# Fitting a helical minibinder to a 4Fe-4S dicluster protein

How can a small helical protein cover a nonpolar surface while also satisfying the charged side chains and exposed backbone around it? That is the problem posed by this site on a bacterial 4Fe-4S dicluster domain-containing protein, where alanine-rich helices lie beside loops bearing a phenylalanine, a valine and an arginine.

Target sequence: MAFHLVVIRENCSGCRACQLACSQAHGAGFDPSRSRLFVRKDDVAGCDCPVVCRSCVDAACVGACPTAALTQTQQGWLSLDEASCIKCGACVQACPHDALRLDPSSRTPLACDGCDGSPACVAACVTGALEVRL

Starting minibinder, 67 residues long: SHFMEELAKKSIKIAKAFKSGTISKTEIKILEDGIKHLDKNPYDEEGIEIIYNIKDTLKRQYKLLNQ

All structures and effects on binding described here are computed by a structure prediction model, and none has been measured.

The starting binder uses helices 1 and 3, along with the loop after helix 1. Helix 1 stretches from target F30 to target A124, while helix 3 runs from target R16 to target T127. Each step tests a replacement in the baseline, meaning the best design so far.

## Helix 1, its loop and the middle of helix 3

Binder S11, in helix 1, has no lasting contact with the target. What does S11A do?

Prediction: The replacement is expected to enhance affinity, and it joins the baseline. A11 does not touch the target either, but binder A8 gains target L20, and binder I50 trades L20 for target F30. Alanine favors helices more than serine does, so it may help by steadying helix 1.

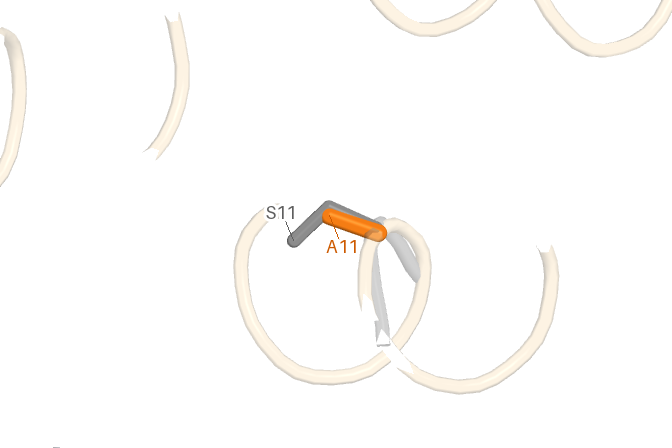
S11A, with the old side chain gray and the new one orange; target residues, blue in these close-ups, are too distant to appear here. Dashes in these pictures mark polar contacts in a single prediction; a bond that most other predictions lack is treated as absent in the text.

Binder I50, in helix 3, rests against target R16, F30 and P32. How does its isomer fare in I50L?

Prediction: It comes out far behind, and I50 stays. The model cannot place the variant on the target with confidence. Leucine has the same volume and nonpolar character but branches farther from the backbone, which suggests that shape matters here.

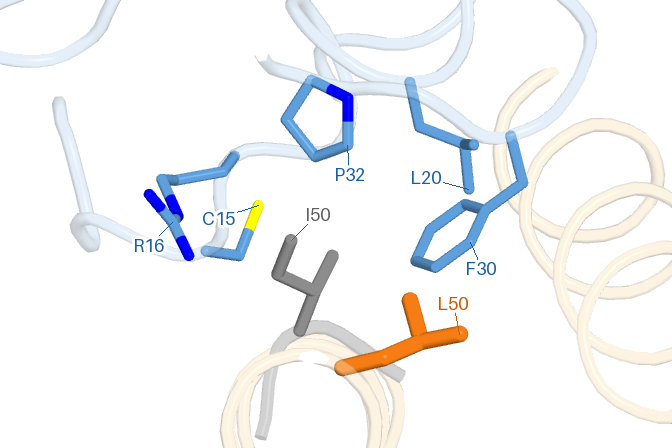
I50L laid onto the baseline pose, with target C15, R16, L20, F30 and P32.

The binder's loop residue K19 hydrogen-bonds to the backbone of target V122 and C125 and touches C125 and V126. What follows from K19R?

Prediction: Expected affinity is about the same, so the baseline keeps lysine. Arginine retains the packing and the bond to C125 but loses the bond to V122, while binder K16 picks up target A124. Either long, positive side chain seems able to serve this stretch of backbone.

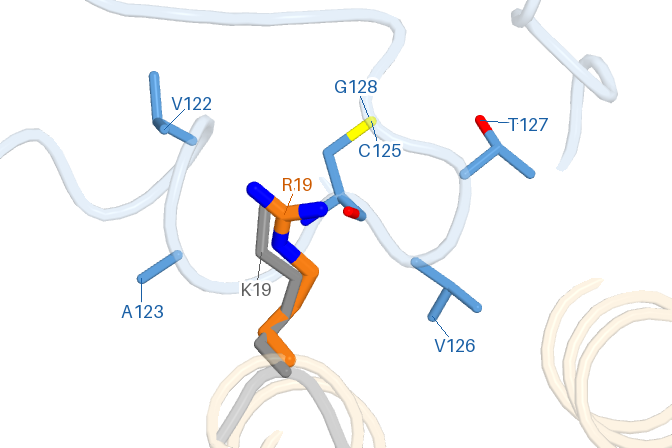
K19R beside target V122, A123, C125, V126, T127 and G128.

I50A puts a methyl group where the binder's isoleucine meets target R16, F30 and P32. How does it compare?

Prediction: This step brings a large predicted loss and is not kept. No reliable bound arrangement emerges. Alanine suits a helix, but it is probably too short to fill the space among these target side chains.

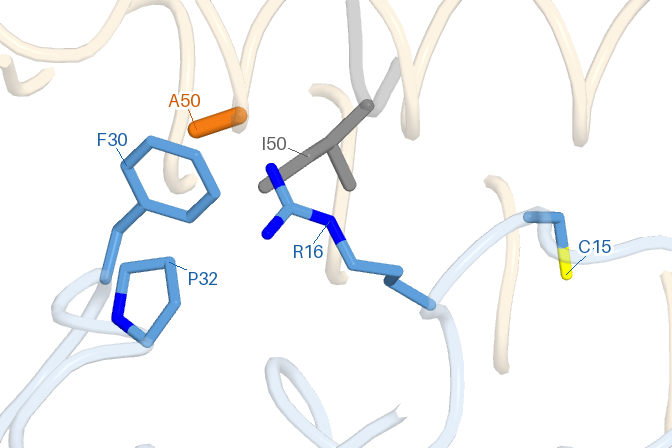
I50A overlaid on the baseline pose, near target C15, R16, F30 and P32.

What if I50H offers a ring to the same target residues, R16, F30 and P32, in place of the binder's isoleucine?

Prediction: Histidine is expected to reduce affinity sharply, and the baseline is unchanged. The binder's placement is too uncertain to show new contacts. A flat, polar ring is plausibly a poor substitute for a branched hydrocarbon in this space.

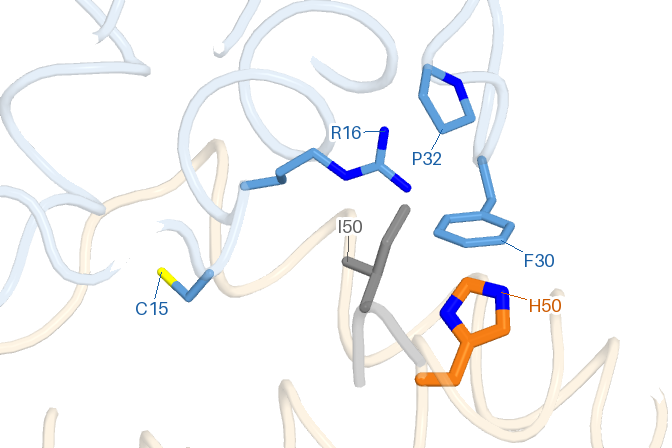
I50H superimposed on the baseline pose, with target C15, R16, F30 and P32.

## Positions along helices 2 and 1

Binder E27, in helix 2, makes no consistent contact with the target. What happens when E27Q turns its acid into an amide?

Prediction: The result is a predicted gain, and E27Q is carried forward with S11A. Q27 hydrogen-bonds to the backbone of target A124 and lies against V126. An amide can donate a hydrogen bond to a backbone carbonyl, as a charged carboxylate cannot, which may be part of the benefit.

The binder also moves. Its T26 reaches target A124, and its K29 meets target Q24 through packing and a backbone hydrogen bond. Binder M4 and A8 leave target F30, and A8 also leaves target L20. Helices 2 and 3 now form the interface.

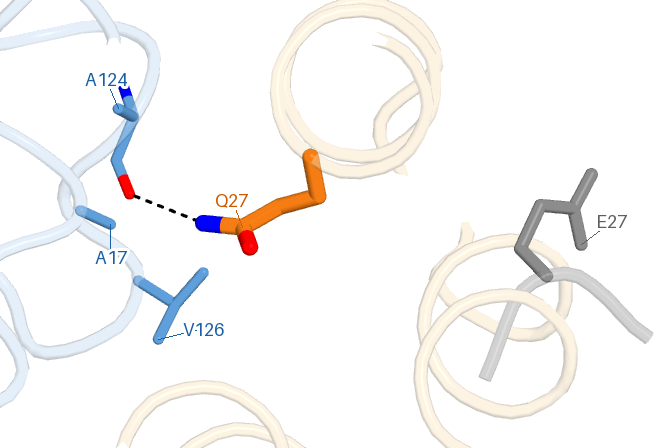
E27Q with the earlier binder laid onto the new pose, beside target A17, A124 and V126.

In this baseline, binder A8 in helix 1 has no stable target partner. What is the effect of A8K?

Prediction: Lysine comes out far behind, so A8 remains. K8 also finds no partner, while binder I54 gains target C15 and binder T57 loses it. These small changes do not explain so large a predicted loss.

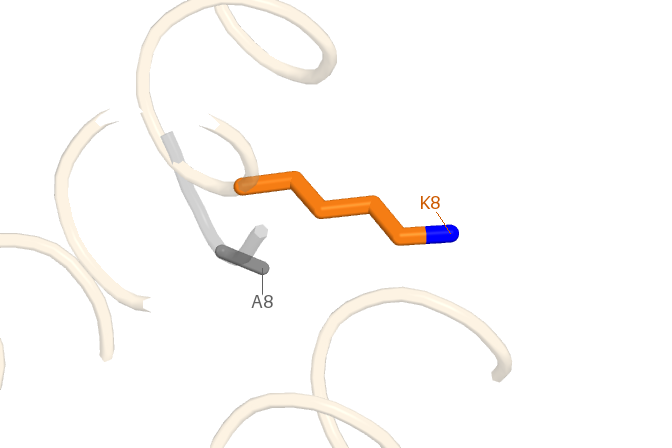
A8K, with no target residue near enough to draw.

Binder D39, in helix 2, does not engage the target. Does lengthening it by a methylene group, D39E, matter?

Prediction: The replacement is expected to reduce affinity and is dropped. E39 stays out of contact, yet the binder shifts. Its A8 meets target F30 and its I12 meets target A17 and L20, while its T26 loses target A124 and its Q27 loses A124 and V126. The cost may lie in giving up these helix 2 contacts, though why the binder moves is unclear.

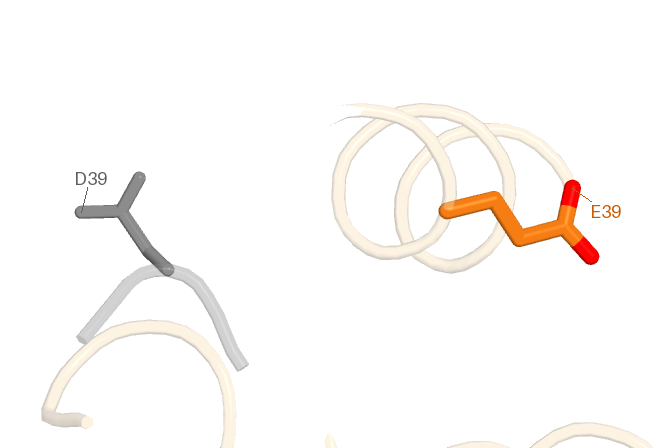
D39E with the earlier binder laid onto the new pose and no target residue in range.

## Helix 3 near target F30 and P32

Binder G47, in helix 3, only grazes target F30. How does G47D fare?

Prediction: A large predicted loss leaves glycine in place. The model finds no dependable way to dock the variant. Aspartate probably adds bulk and charge where the helix passes close to a nonpolar ring.

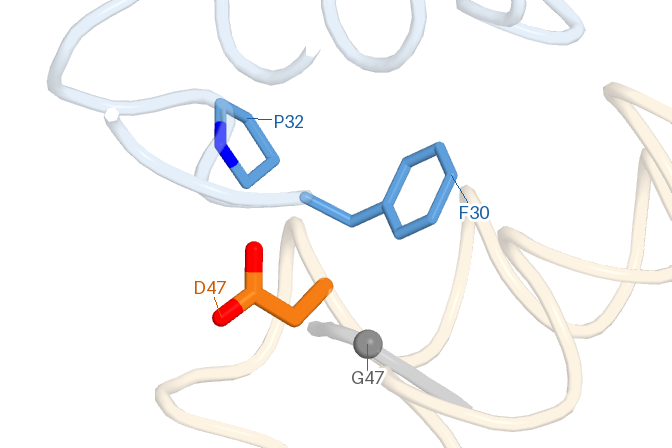
G47D next to target F30 and P32.

One turn along, binder I51 leans on target F30. What does I51L change?

Prediction: Leucine comes out behind and is not adopted. L51 has no steady hold on the target, and the binder repositions. Its M4 and A8 take up target F30 and its I12 reaches target A17, while its T26 and Q27 lose their contacts around target A124 and V126. Isoleucine's branching may be what keeps this position against the ring.

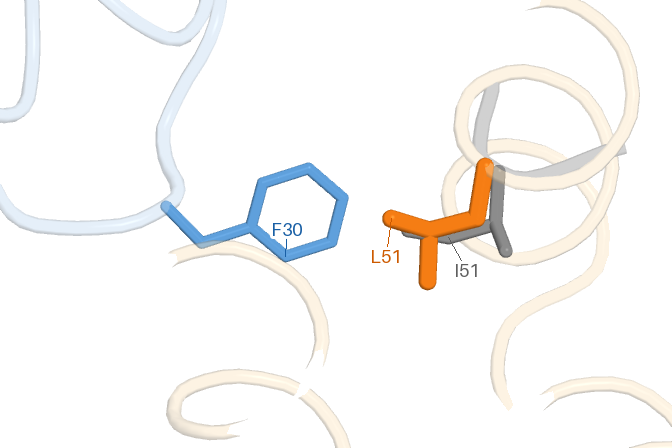
I51L beside target F30.

Binder E45, early in helix 3, has no regular contact with the target. What comes of reversing its charge with E45K?

Prediction: Affinity is expected to fall, and E45 is retained. K45 makes no contact, but the pose changes. Binder A8 and K9 meet target F30 and binder I12 meets target A17, as binder T26 and Q27 let go of the target's A124 and V126 region. Altered electrostatics could be responsible, although no direct contact shows this.

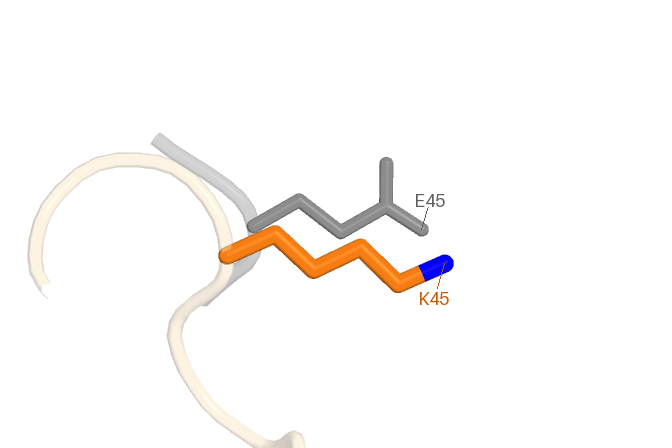
E45K, with no target residue close enough to show.

## Isoleucines across the three helices

Binder I14, in helix 1, has no persistent contact with the target. Where does I14L land?

Prediction: It finishes about level with the baseline, which keeps I14. L14 likewise stays clear of the target. Away from the interface, this position appears to accept either branching pattern.

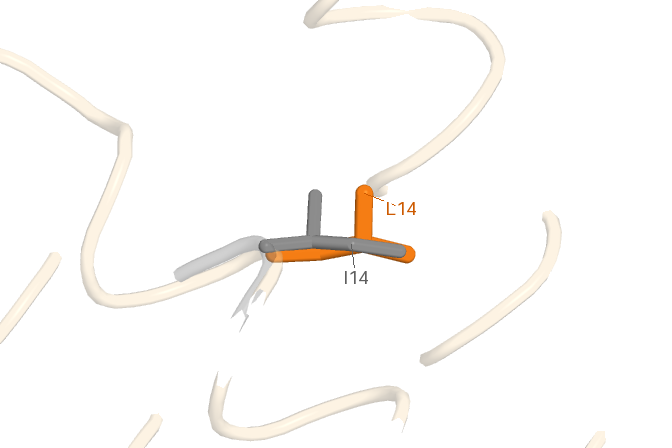
I14L, without any target residue within drawing distance.

Binder I54, in helix 3, covers target A17. What does I54K do?

Prediction: Lysine is expected to reduce affinity greatly, so the step is discarded. No trustworthy pose is found. The methyl group of A17 offers nothing to offset a charge, and burying lysine there is likely to be costly.

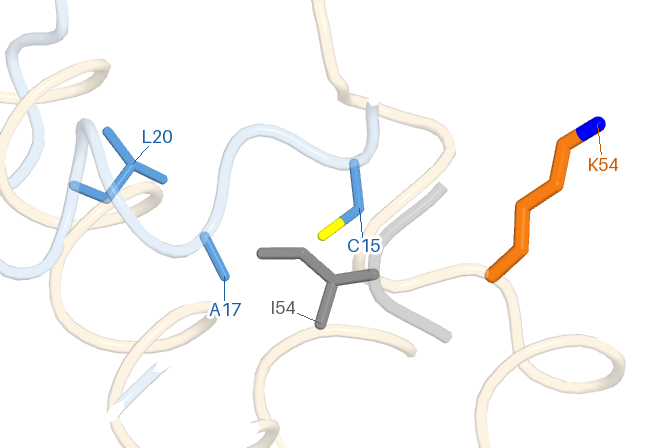
I54K placed on the baseline pose, with target C15, A17 and L20.

Binder I30, in helix 2, sits against target A17, L20 and A21. How does the aromatic replacement I30F compare?

Prediction: It falls far behind in the prediction, and I30 stays. The model cannot settle on a bound arrangement. Phenylalanine is also nonpolar, but its larger, rigid ring may not fit between the binder and target helices.

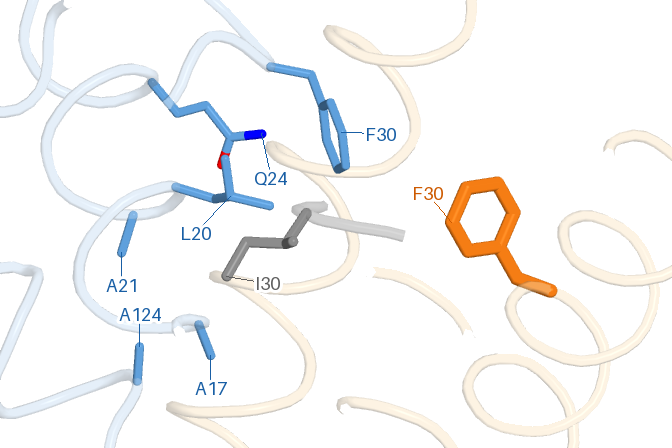
I30F laid onto the baseline pose, among target A17, L20, A21, Q24, F30 and A124.

Binder I50 now contacts target R16, L20 and P32. I50V keeps the branch near the backbone and removes one carbon; what is the result?

Prediction: The predicted loss is large, and isoleucine is kept. V50 still touches R16 and L20 but misses P32, and binder Q27 loses target V126. Taken with leucine, alanine and histidine, this suggests that the position needs both the reach and the branching of isoleucine.

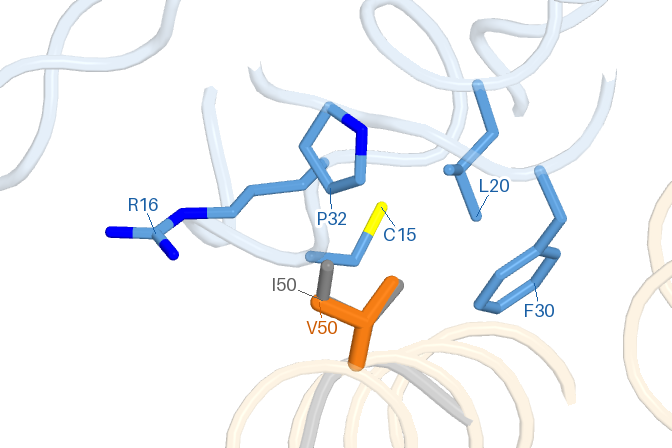
I50V with target C15, R16, L20, F30 and P32.

## Polar contacts with target A124 and R16

Binder Q27 hydrogen-bonds to the backbone of target A124 and touches V126. What happens with Q27W?

Prediction: Tryptophan comes out far behind, leaving Q27 in the baseline. W27 keeps the hydrogen bond and the V126 contact and adds packing against target A17 and A124, while binder I23 also reaches V126. The contacts do not account for the loss. The bulky ring may strain the fit, and the hydrogen bond alone is evidently not enough.

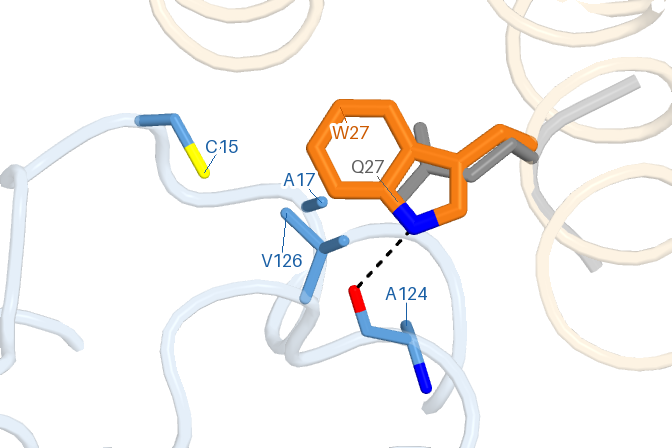
Q27W near target C15, A17, A124 and V126.

Binder E46, in helix 3, lies along target R16 and forms a salt bridge with it. How does E46D, with the same charge on a shorter arm, perform?

Prediction: It is expected to reduce affinity substantially and is not carried forward. D46 has no lasting target contact. Binder Q27 loses its bond to target A124 and binder K29 parts from target Q24, although binder I54 and L58 gain target C15 and V126, respectively. Aspartate is probably too short to reach the arginine.

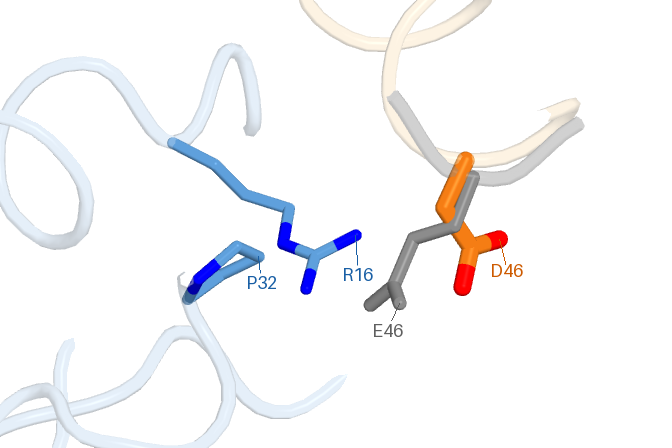
E46D beside target R16 and P32.

## The whole interface

The best design carries S11A/E27Q and comes out far ahead of the start in the prediction, with a confidently modelled interface.

Its sequence: SHFMEELAKKAIKIAKAFKSGTISKTQIKILEDGIKHLDKNPYDEEGIEIIYNIKDTLKRQYKLLNQ

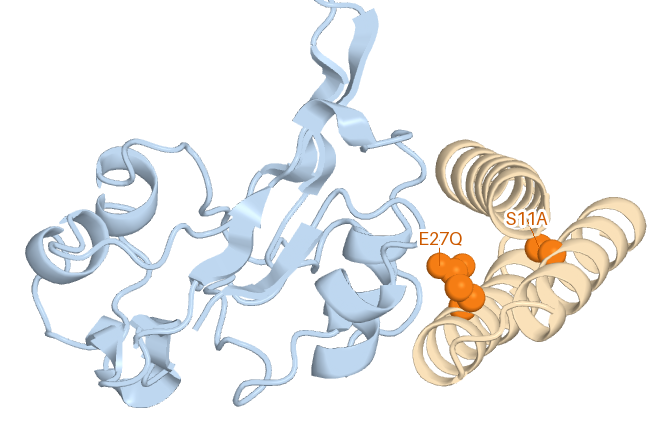
The final complex, with the target pale blue, the binder pale orange and the S11A/E27Q side chains as orange spheres.

The predictions favor a nonpolar center built from binder helices 2 and 3. Binder I30 covers target A17, L20 and A21, and binder I50 fits among target R16, L20 and P32. Binder I51 and I54 meet target F30 and A17, respectively. Isoleucine is preferred over every alternative tried at these positions, with the fullest evidence at position 50.

Around this center, the predictions favor polar side chains of suitable reach: glutamate at binder position 46 for target R16, and glutamine at 27 for the backbone of target A124. Binder D33, T57 and Q61 add modelled hydrogen bonds to target Q24, S13 and the V126 backbone, respectively, though no step tests them. Away from the interface, alanine is favored over serine at binder position 11.

On the binder, the predictions argue against charge at 47 or 54, large rings at 27 or 30, and shorter side chains at 46 or 50. They also disfavor A8K, D39E and E45K, so even a position that does not touch the target cannot be assumed free to change.